# Reading a nanobody interface on ribosomal protein uL24

The surface this nanobody covers on large ribosomal subunit protein uL24 is a patch of short strands and adjoining loops, where charged and polar side chains mingle with a few hydrophobic ones. Every structure and change in binding described here comes from computation, with nothing measured at the bench.

Target: MLIKTGDKVRVISGKDRGQEGTVKKVISAKNRIVVEGVNKIKKHQKPTNVNPQGGIVDIEAPIDASNVMYLDPSTNEPTRLGVRREDGKRVRYAKKSGKDLEN

Starting nanobody: EVQLVESGGGLVQTGDSLRLSCAASGSTFNIASAAWFRQAPGKQRELVARVFSGGTTDYADFAKVRFTISRDTAKQTVYLQMSSLRPEDTAVYYCAVNKDLDTYWGQGTQVTVSS

Structure prediction before any mutation:
């Protein structure tokens, strides 16, 4: 999976098609991601030490990473990603523009 | 179809503030994100700031401290508050929105910062 936490993405297929947001979490083993503002559901959360109030909360449920494309900030357009080597390290690049991503 | 009209540009001095406005009309429901871009003479258009419908913002490095993007959904208006302006901020500022896998652009508003 080439999508990383912090990437800006657009949903290009599925029920959330057309939505955009920042990737909050990557679940590489299942090829899934959590995107802020996308696939919101309500969950009853029991009281815990971290959240002693509990209650009904809104969360973003994972979506398949194949349903999104990286949103290139320079062009404001979705792009597929490639990988190339720079000084022995793998660097992601935007295929449409040819520019390297900074992570 | 979305129509965008920018306003609030002008000639100001180094250190001044300006607030740019982008009024959206037409089919404005389900806008996924709104953004400000700028283009200085002889340079490529570059992102200044973006806000997603989920509330997350994204700023270029030069804008992170000095500029603030916001959106008033009741007025269908996107704002860019610019402070501590410098001559290098001189550019045409464009509003853009992403909706239904399309991008819509305004015609731009000129910001000129004199030293």
């Amino acid at each position: 999976m080439l999508i990383k936490t912090g990437d800006k993405v657009r949903v290009i297929s599925g029920k959330d098609r057309g939505q955009e947001g920042t990737v909050k979490k990557v679940i590489s083993a299942k090829n899934r991601i959590v995107v802020e503002g996308v696939n919101k559901i309500k969950k009853h959360q029991k009281p815990t030490n971290v959240n002693p109030q509990g209650g009904i909360v809104d969360i973003e449920a994972p979506i398949d990473a194949s349903n999104v494309m990286y949103l290139d900030p320079s062009t404001n357009e979705p792009t597929r990603l490639g990988v190339r080597r720079e000084d022995g390290k793998r660097v992601r690049y935007a295929k449409k523009s040819g520019k390297d991503l900074e992570n | 179809e979305v129509q965008l009209v920018e306003s609030g540009g002008g000639l100001v001095q180094t250190g001044d503030s300006l607030r740019l406005s982008c009024a959206a009309s037409g089919s404005t429901f389900n806008i996924a994100s709104a953004a400000w871009f700028r283009q200085a003479p002889g340079k490529q258009r570059e992102l200044v700031a973006r806000v997603f419908s989920g509330g997350t913002t994204d700023y270029a490095d030069f804008a992170k401290v000095r500029f603030t993007i916001s959106r008033d959904t009741a007025k269908q208006t996107v704002y860019l508050q610019m402070s501590s302006l410098r001559p290098e901020d001189t550019a045409v500022y464009y509003c853009a929105v992403n909706k239904d896998l399309d991008t819509y652009w305004g015609q731009g508003t000129q910001v000129t910062v004199s030293s």

Numbering is sequential along each chain, without an antibody scheme. Initially, CDR1 meets target Q19 and E20, CDR2 stretches from K8 and E36 to N76, and CDR3 reaches R10, R17, E20 and N76. All substitutions are in the binder, each made on the template, meaning the best design so far.

## 1. L101M

In a word, the prediction for L101M is better. This CDR3 leucine lies against target R10 and R17, with a backbone hydrogen bond to R10. Methionine loses that bond but keeps both neighbours and adds I12, probably through its longer, flexible chain. This variant becomes the template.

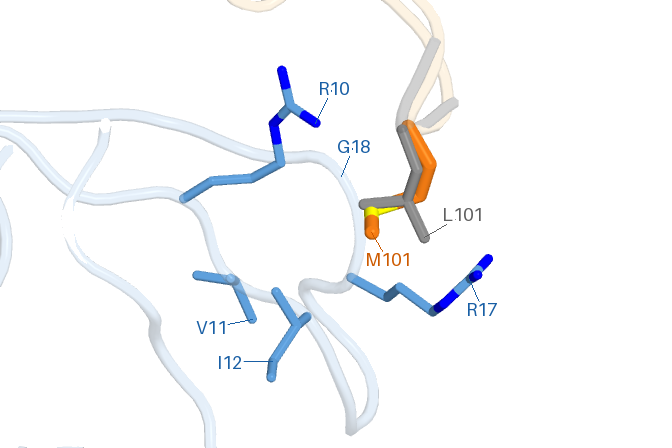
L101M by target R10, I12 and R17, with the old side chain gray, the new orange and target residues blue. Dashes in these pictures mark polar contacts in a single prediction; the text counts only contacts that most of the models share.

## 2. T103D

Here is what T103D does: it sharply lowers predicted affinity. The CDR3 threonine only grazes target R10 and N76. With aspartate, the binder adopts a different pose, hydrogen bonding to target T48 and the backbone of N49 and V50. The original site may accommodate this charge poorly.

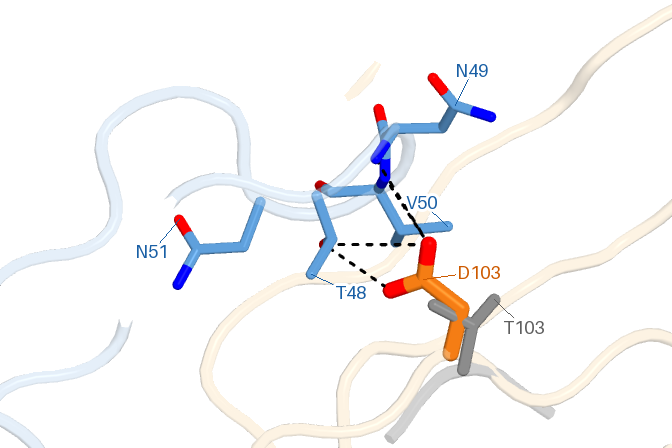
T103D near target T48, N49 and V50, with the old binder laid onto the new pose.

## 3. R50L

Once R50L is made, the modelled interaction is badly undermined. This CDR2 arginine rests against target L71 and hydrogen bonds to N76. Leucine, shorter and unable to donate that bond, merely brushes N76.

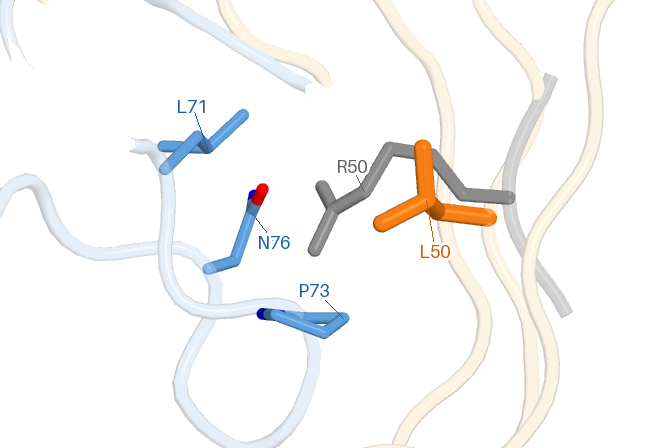
R50L beside target L71, P73 and N76.

## 4. F52S and N98L

In this model, F52S with N98L leaves the binder far worse at binding, and its placement is uncertain. In the template, F52 in CDR2 covers target K8, E20, G21 and L71, while N98 in CDR3 hydrogen bonds to E20 and N76. Losing either the ring or the amide could be responsible.

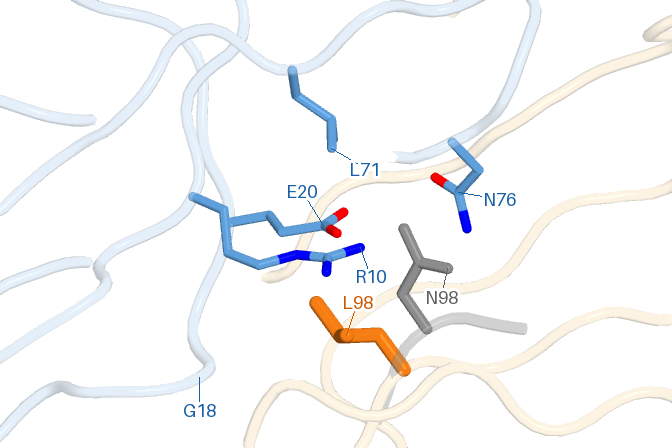
N98L among target R10, E20, L71 and N76.

## 5. R50T and A96G

Bearing R50T and A96G, the binder is predicted to bind much less strongly, with no reliable docking. A96 in CDR3 hardly meets target N76, so I suspect the loss of arginine's reach to L71 and N76, although glycine could also loosen the loop.

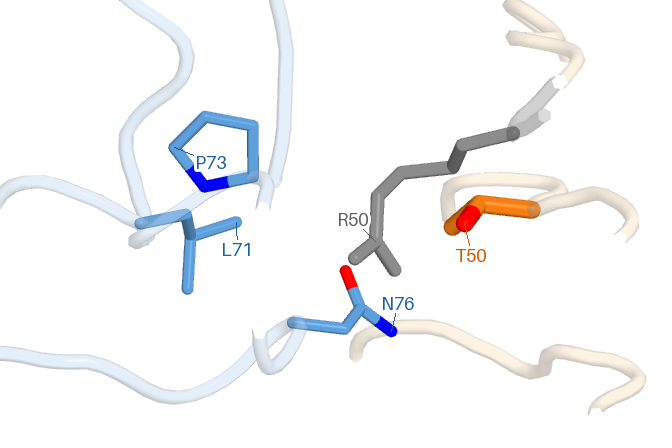
R50T near target L71, P73 and N76.

## 6. A32S and T57D

The one-word forecast for A32S with T57D is worse. In CDR1, serine retains alanine's contacts with target Q19 and E20, adding hydrogen bonds to E20 and the G18 backbone. In CDR2, aspartate loses threonine's faint touch on target K8, and neighbouring T56 switches its bond from target E36 to T22. Extra hydrogen bonds do not guarantee a gain.

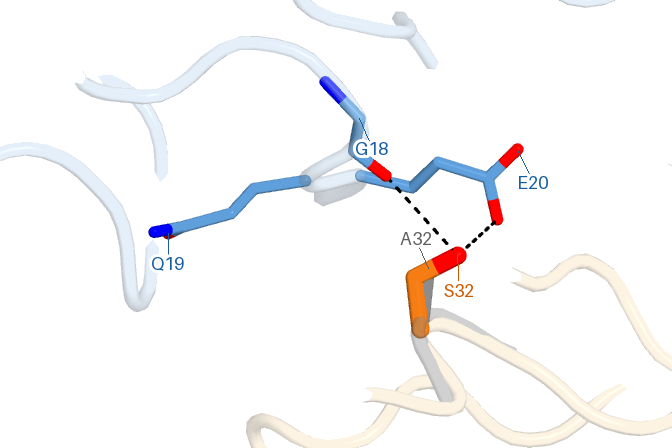
A32S against target G18, Q19 and E20.

## 7. F52Y and N98Q

F52Y with N98Q cuts computed affinity steeply and leaves no trustworthy pose. Both are conservative, adding a hydroxyl to the ring over target G21 and a methylene to the side chain bridging E20 and N76. At least one of these sites seems to demand a close fit.

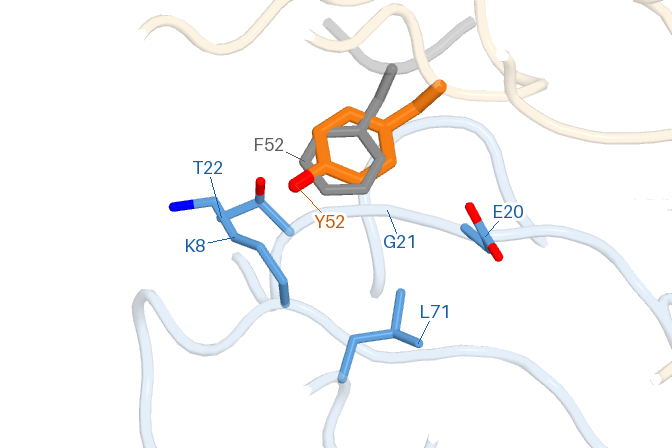
F52Y by target K8, E20, G21 and L71.

## 8. T103I

With T103I in place, the predicted interaction is weakened. Isoleucine gives up threonine's marginal contacts with target R10 and N76. Binder R50 gains the L71 backbone and P73, but N98 loses its bond to N76, suggesting that the larger, nonpolar group disturbs the polar network nearby.

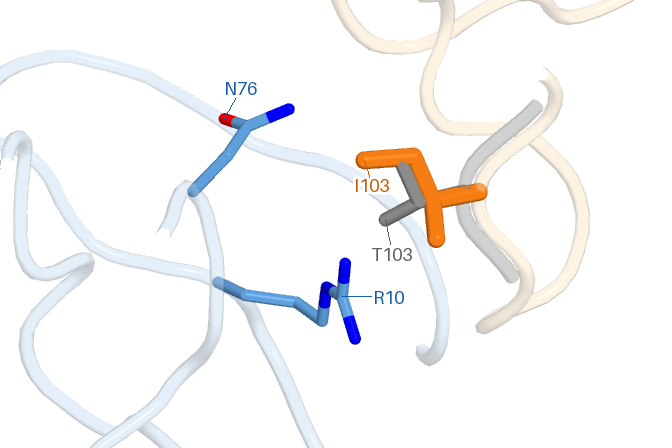
T103I near target R10 and N76.

## 9. R50Y

R50Y appears to make the modelled binder far poorer, with no dependable position on the target. Tyrosine can hydrogen bond, but its rigid ring presumably cannot follow arginine's path along target L71 to N76.

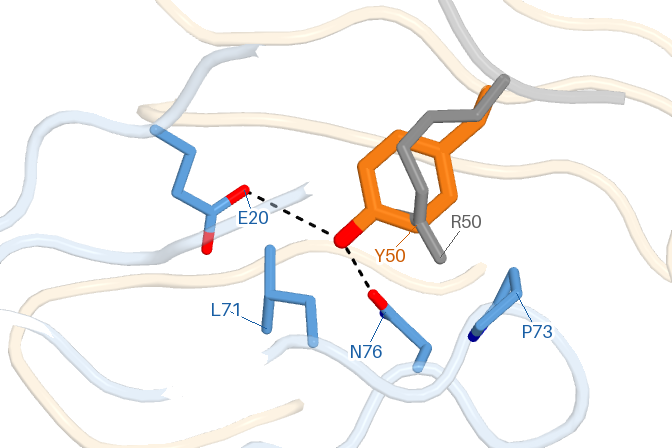
R50Y among target E20, L71, P73 and N76.

## 10. T103V

Carrying T103V, the binder is expected to bind less strongly. Valine skims target R10 and N76 just as threonine does, so the contacts offer no explanation. Their shapes being nearly identical, the missing hydroxyl is the natural suspect.

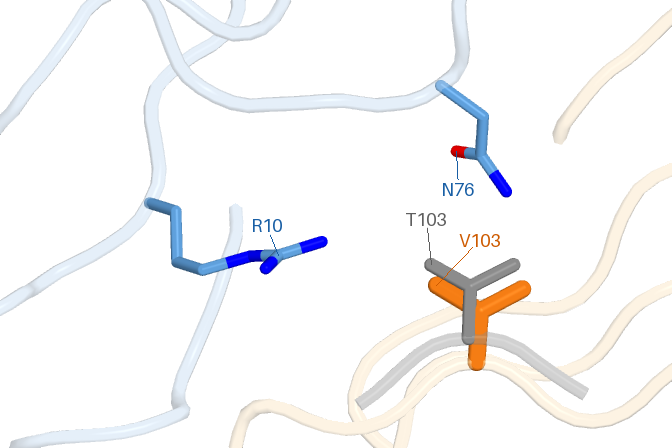
T103V beside target R10 and N76.

## 11. N98G

I would sum up the prediction for N98G as much worse. Glycine removes the amide linking target E20 and N76, and the binder can no longer be placed with confidence. This lone substitution shows that N98 matters in the model, though added loop flexibility may contribute.

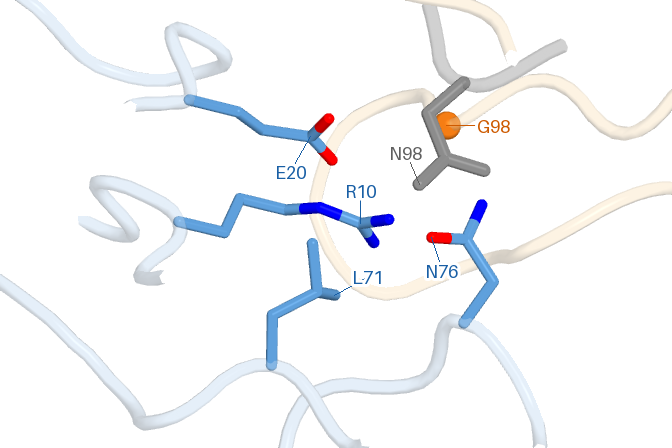
N98G by target R10, E20, L71 and N76.

## 12. F29S and M101L

Together, F29S and M101L lower predicted affinity. Neither residue at CDR1 position 29 holds a consistent contact, while leucine keeps target R10 and R17 but releases I12. Binder N98 gains a bond to R10, and F52 slips off L71. The result agrees with variant 1, though F29S may share the cost.

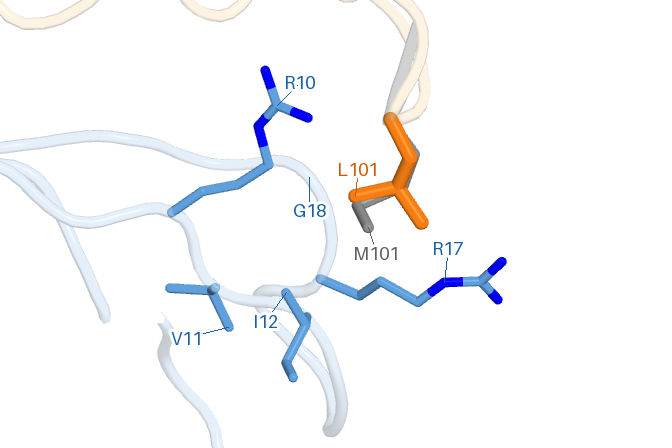
M101L against target R10, I12 and R17.

## 13. A34M and D58E

Once A34M and D58E are introduced, the computed interaction is strengthened. Position 34 in CDR1 has no lasting target contact before or after. In CDR2, glutamate lies against target K8 as aspartate did, and binder T56 adds a bond to T22. A longer acid may suit the lysine, or methionine may support the loops from within. Both enter the template.

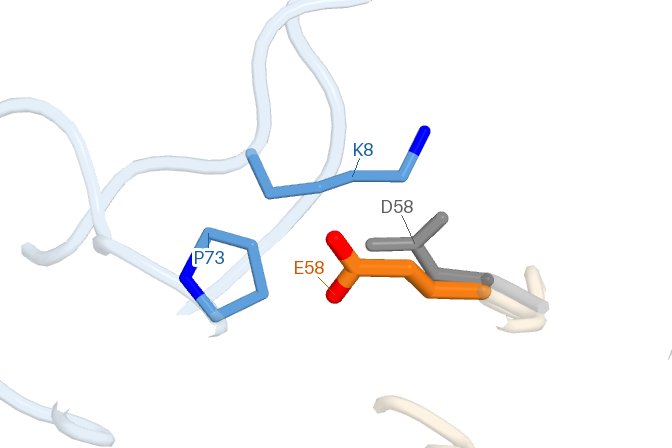
D58E near target K8 and P73.

## 14. T56S and T103S

In the model, T56S with T103S leaves the binder better at binding. S56 keeps the hydrogen bonds to target T22 and E36, shedding threonine's packing against them. S103 retains a bond to target N76 that T103 makes in the current template, and framework W105 now settles against N76. Dropping the methyl groups may ease the fit, though I cannot apportion the credit. Both serines are carried forward.

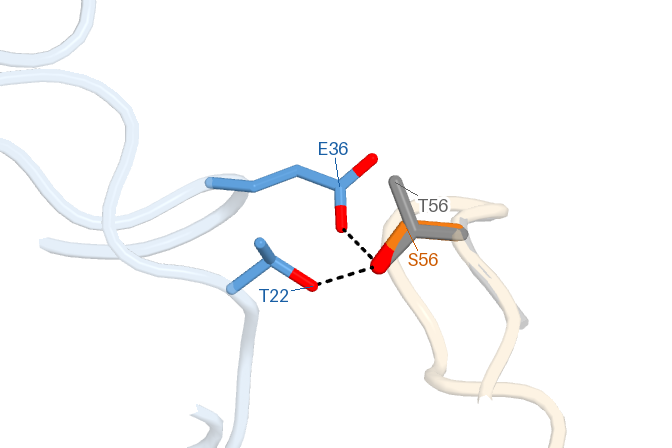
T56S beside target T22 and E36.

## 15. S56T and M101L

Bearing S56T and M101L, the binder has a weaker predicted hold. Threonine keeps the same hydrogen bonds and regains packing against target E36. Leucine still meets R10, R17 and G18 but again misses I12, which is my likelier explanation.

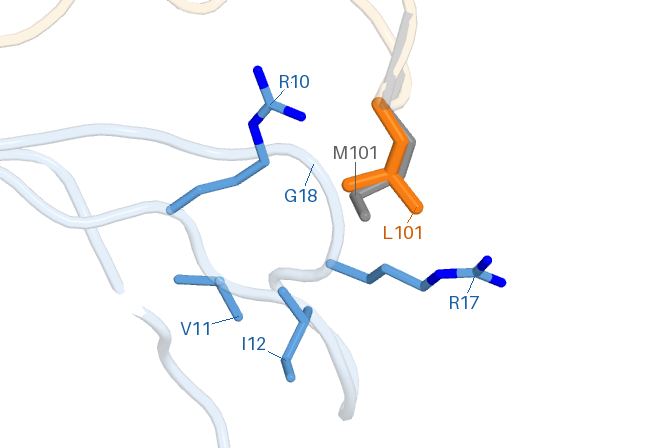
M101L among target R10, I12, R17 and G18.

## 16. R50N and E58Y

In short, R50N with E58Y is computed to be far worse. Asparagine preserves the bond to target N76 but loses L71. Tyrosine keeps K8 and adds P73, at the expense of the negative charge. Binder L47 gains S74, while N98 and W105 lose their bond and packing, respectively, with N76. A bond from position 50 to N76 is apparently insufficient here.

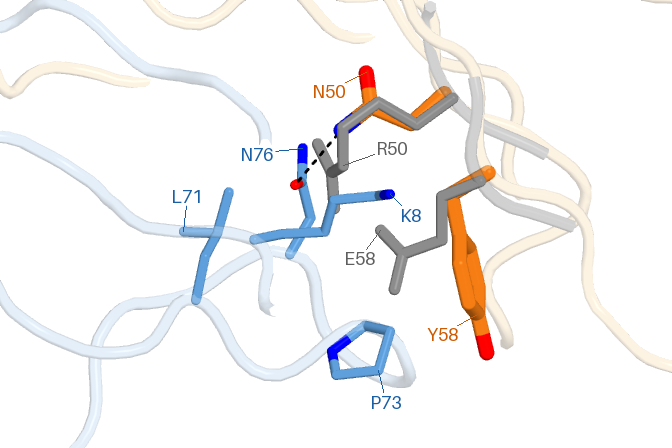
R50N and E58Y by target K8, L71, P73 and N76.

## 17. F52D and N98S

F52D with N98S greatly reduces predicted affinity, leaving the docking unresolved. Aspartate replaces the ring with a negative charge near target E20, and serine is probably too short to bridge E20 and N76. Either could be damaging.

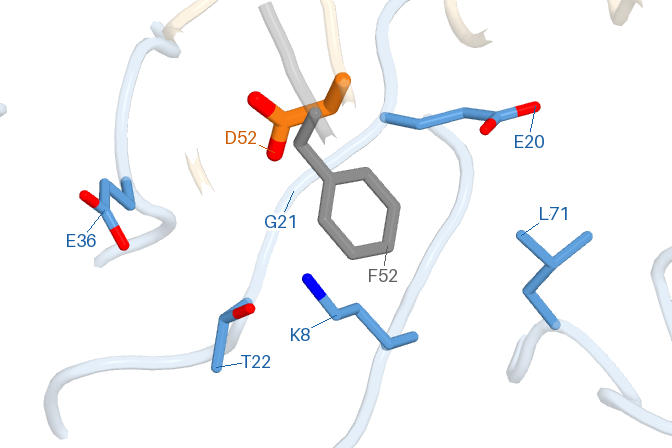
F52D near target K8, E20, G21 and L71.

## 18. F52V and T57I

After F52V and T57I, the modelled interaction is severely undermined. Valine only grazes target E20, leaving the ring's other partners, and isoleucine loses the slight K8 contact. Binder R50 leaves L71, and S56 loses its backbone bond to E36. New bonds from binder Q44 to target K99, and from S103 to the N76 backbone, do not compensate. With N98 intact, this points toward a need for the broad ring.

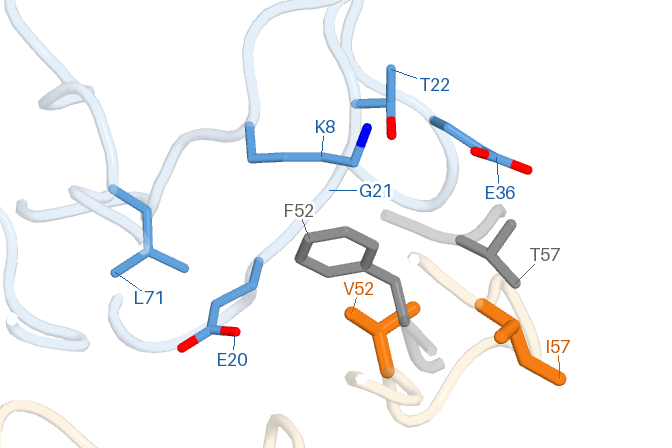
F52V and T57I by target K8, E20, G21 and L71.

## 19. S33D and G55Q

S33D with G55Q leaves a binder predicted to be much poorer, without a credible pose. S33 in CDR1 hydrogen bonds to target E20, which would probably repel aspartate. Glutamine could also strain CDR2, where G55 passes lightly by target E36.

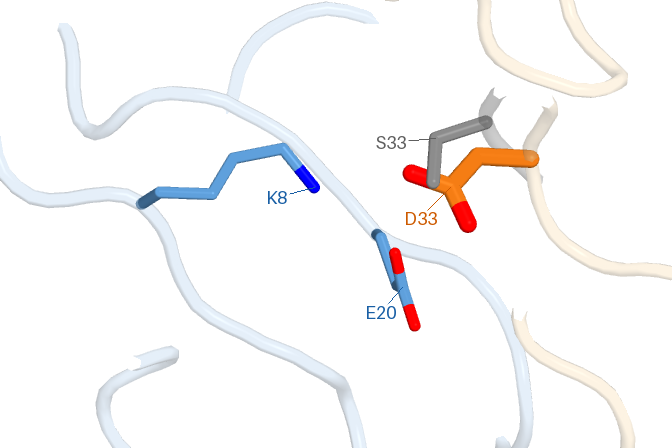
S33D near target K8 and E20.

## What this target wants

The best design is variant 14, combining A34M, T56S, D58E, L101M and T103S, with a confidently modelled interface and far better predicted binding than the start.

Final nanobody: EVQLVESGGGLVQTGDSLRLSCAASGSTFNIASMAWFRQAPGKQRELVARVFSGGSTEYADFAKVRFTISRDTAKQTVYLQMSSLRPEDTAVYYCAVNKDMDSYWGQGTQVTVSS

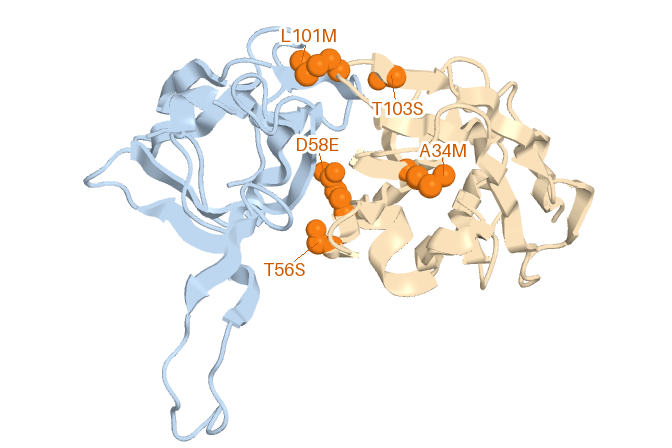
The final complex, with the target pale blue, the binder pale orange and side chains differing from the start as orange spheres.

The predictions favor a core organized around target E20, L71 and N76. Binder R50 supplies a long hydrogen-bond donor that also lies along L71, and N98 an amide bridging E20 and N76. F52 lays a ring over G21 and its neighbours, and S33 offers E20 a hydroxyl, although neither was changed alone. Framework F37, L47 and W105 rest against target P73 or N76.

Around this core, they favor methionine at 101 to reach I12. On evidence from paired substitutions, they also favor small hydroxyl side chains at 56 and 103, and glutamate at 58 beside K8 together with M34. They argue against replacing R50, F52 or N98, bringing acids close to E20, or putting aspartate or a branched hydrophobic residue at 103.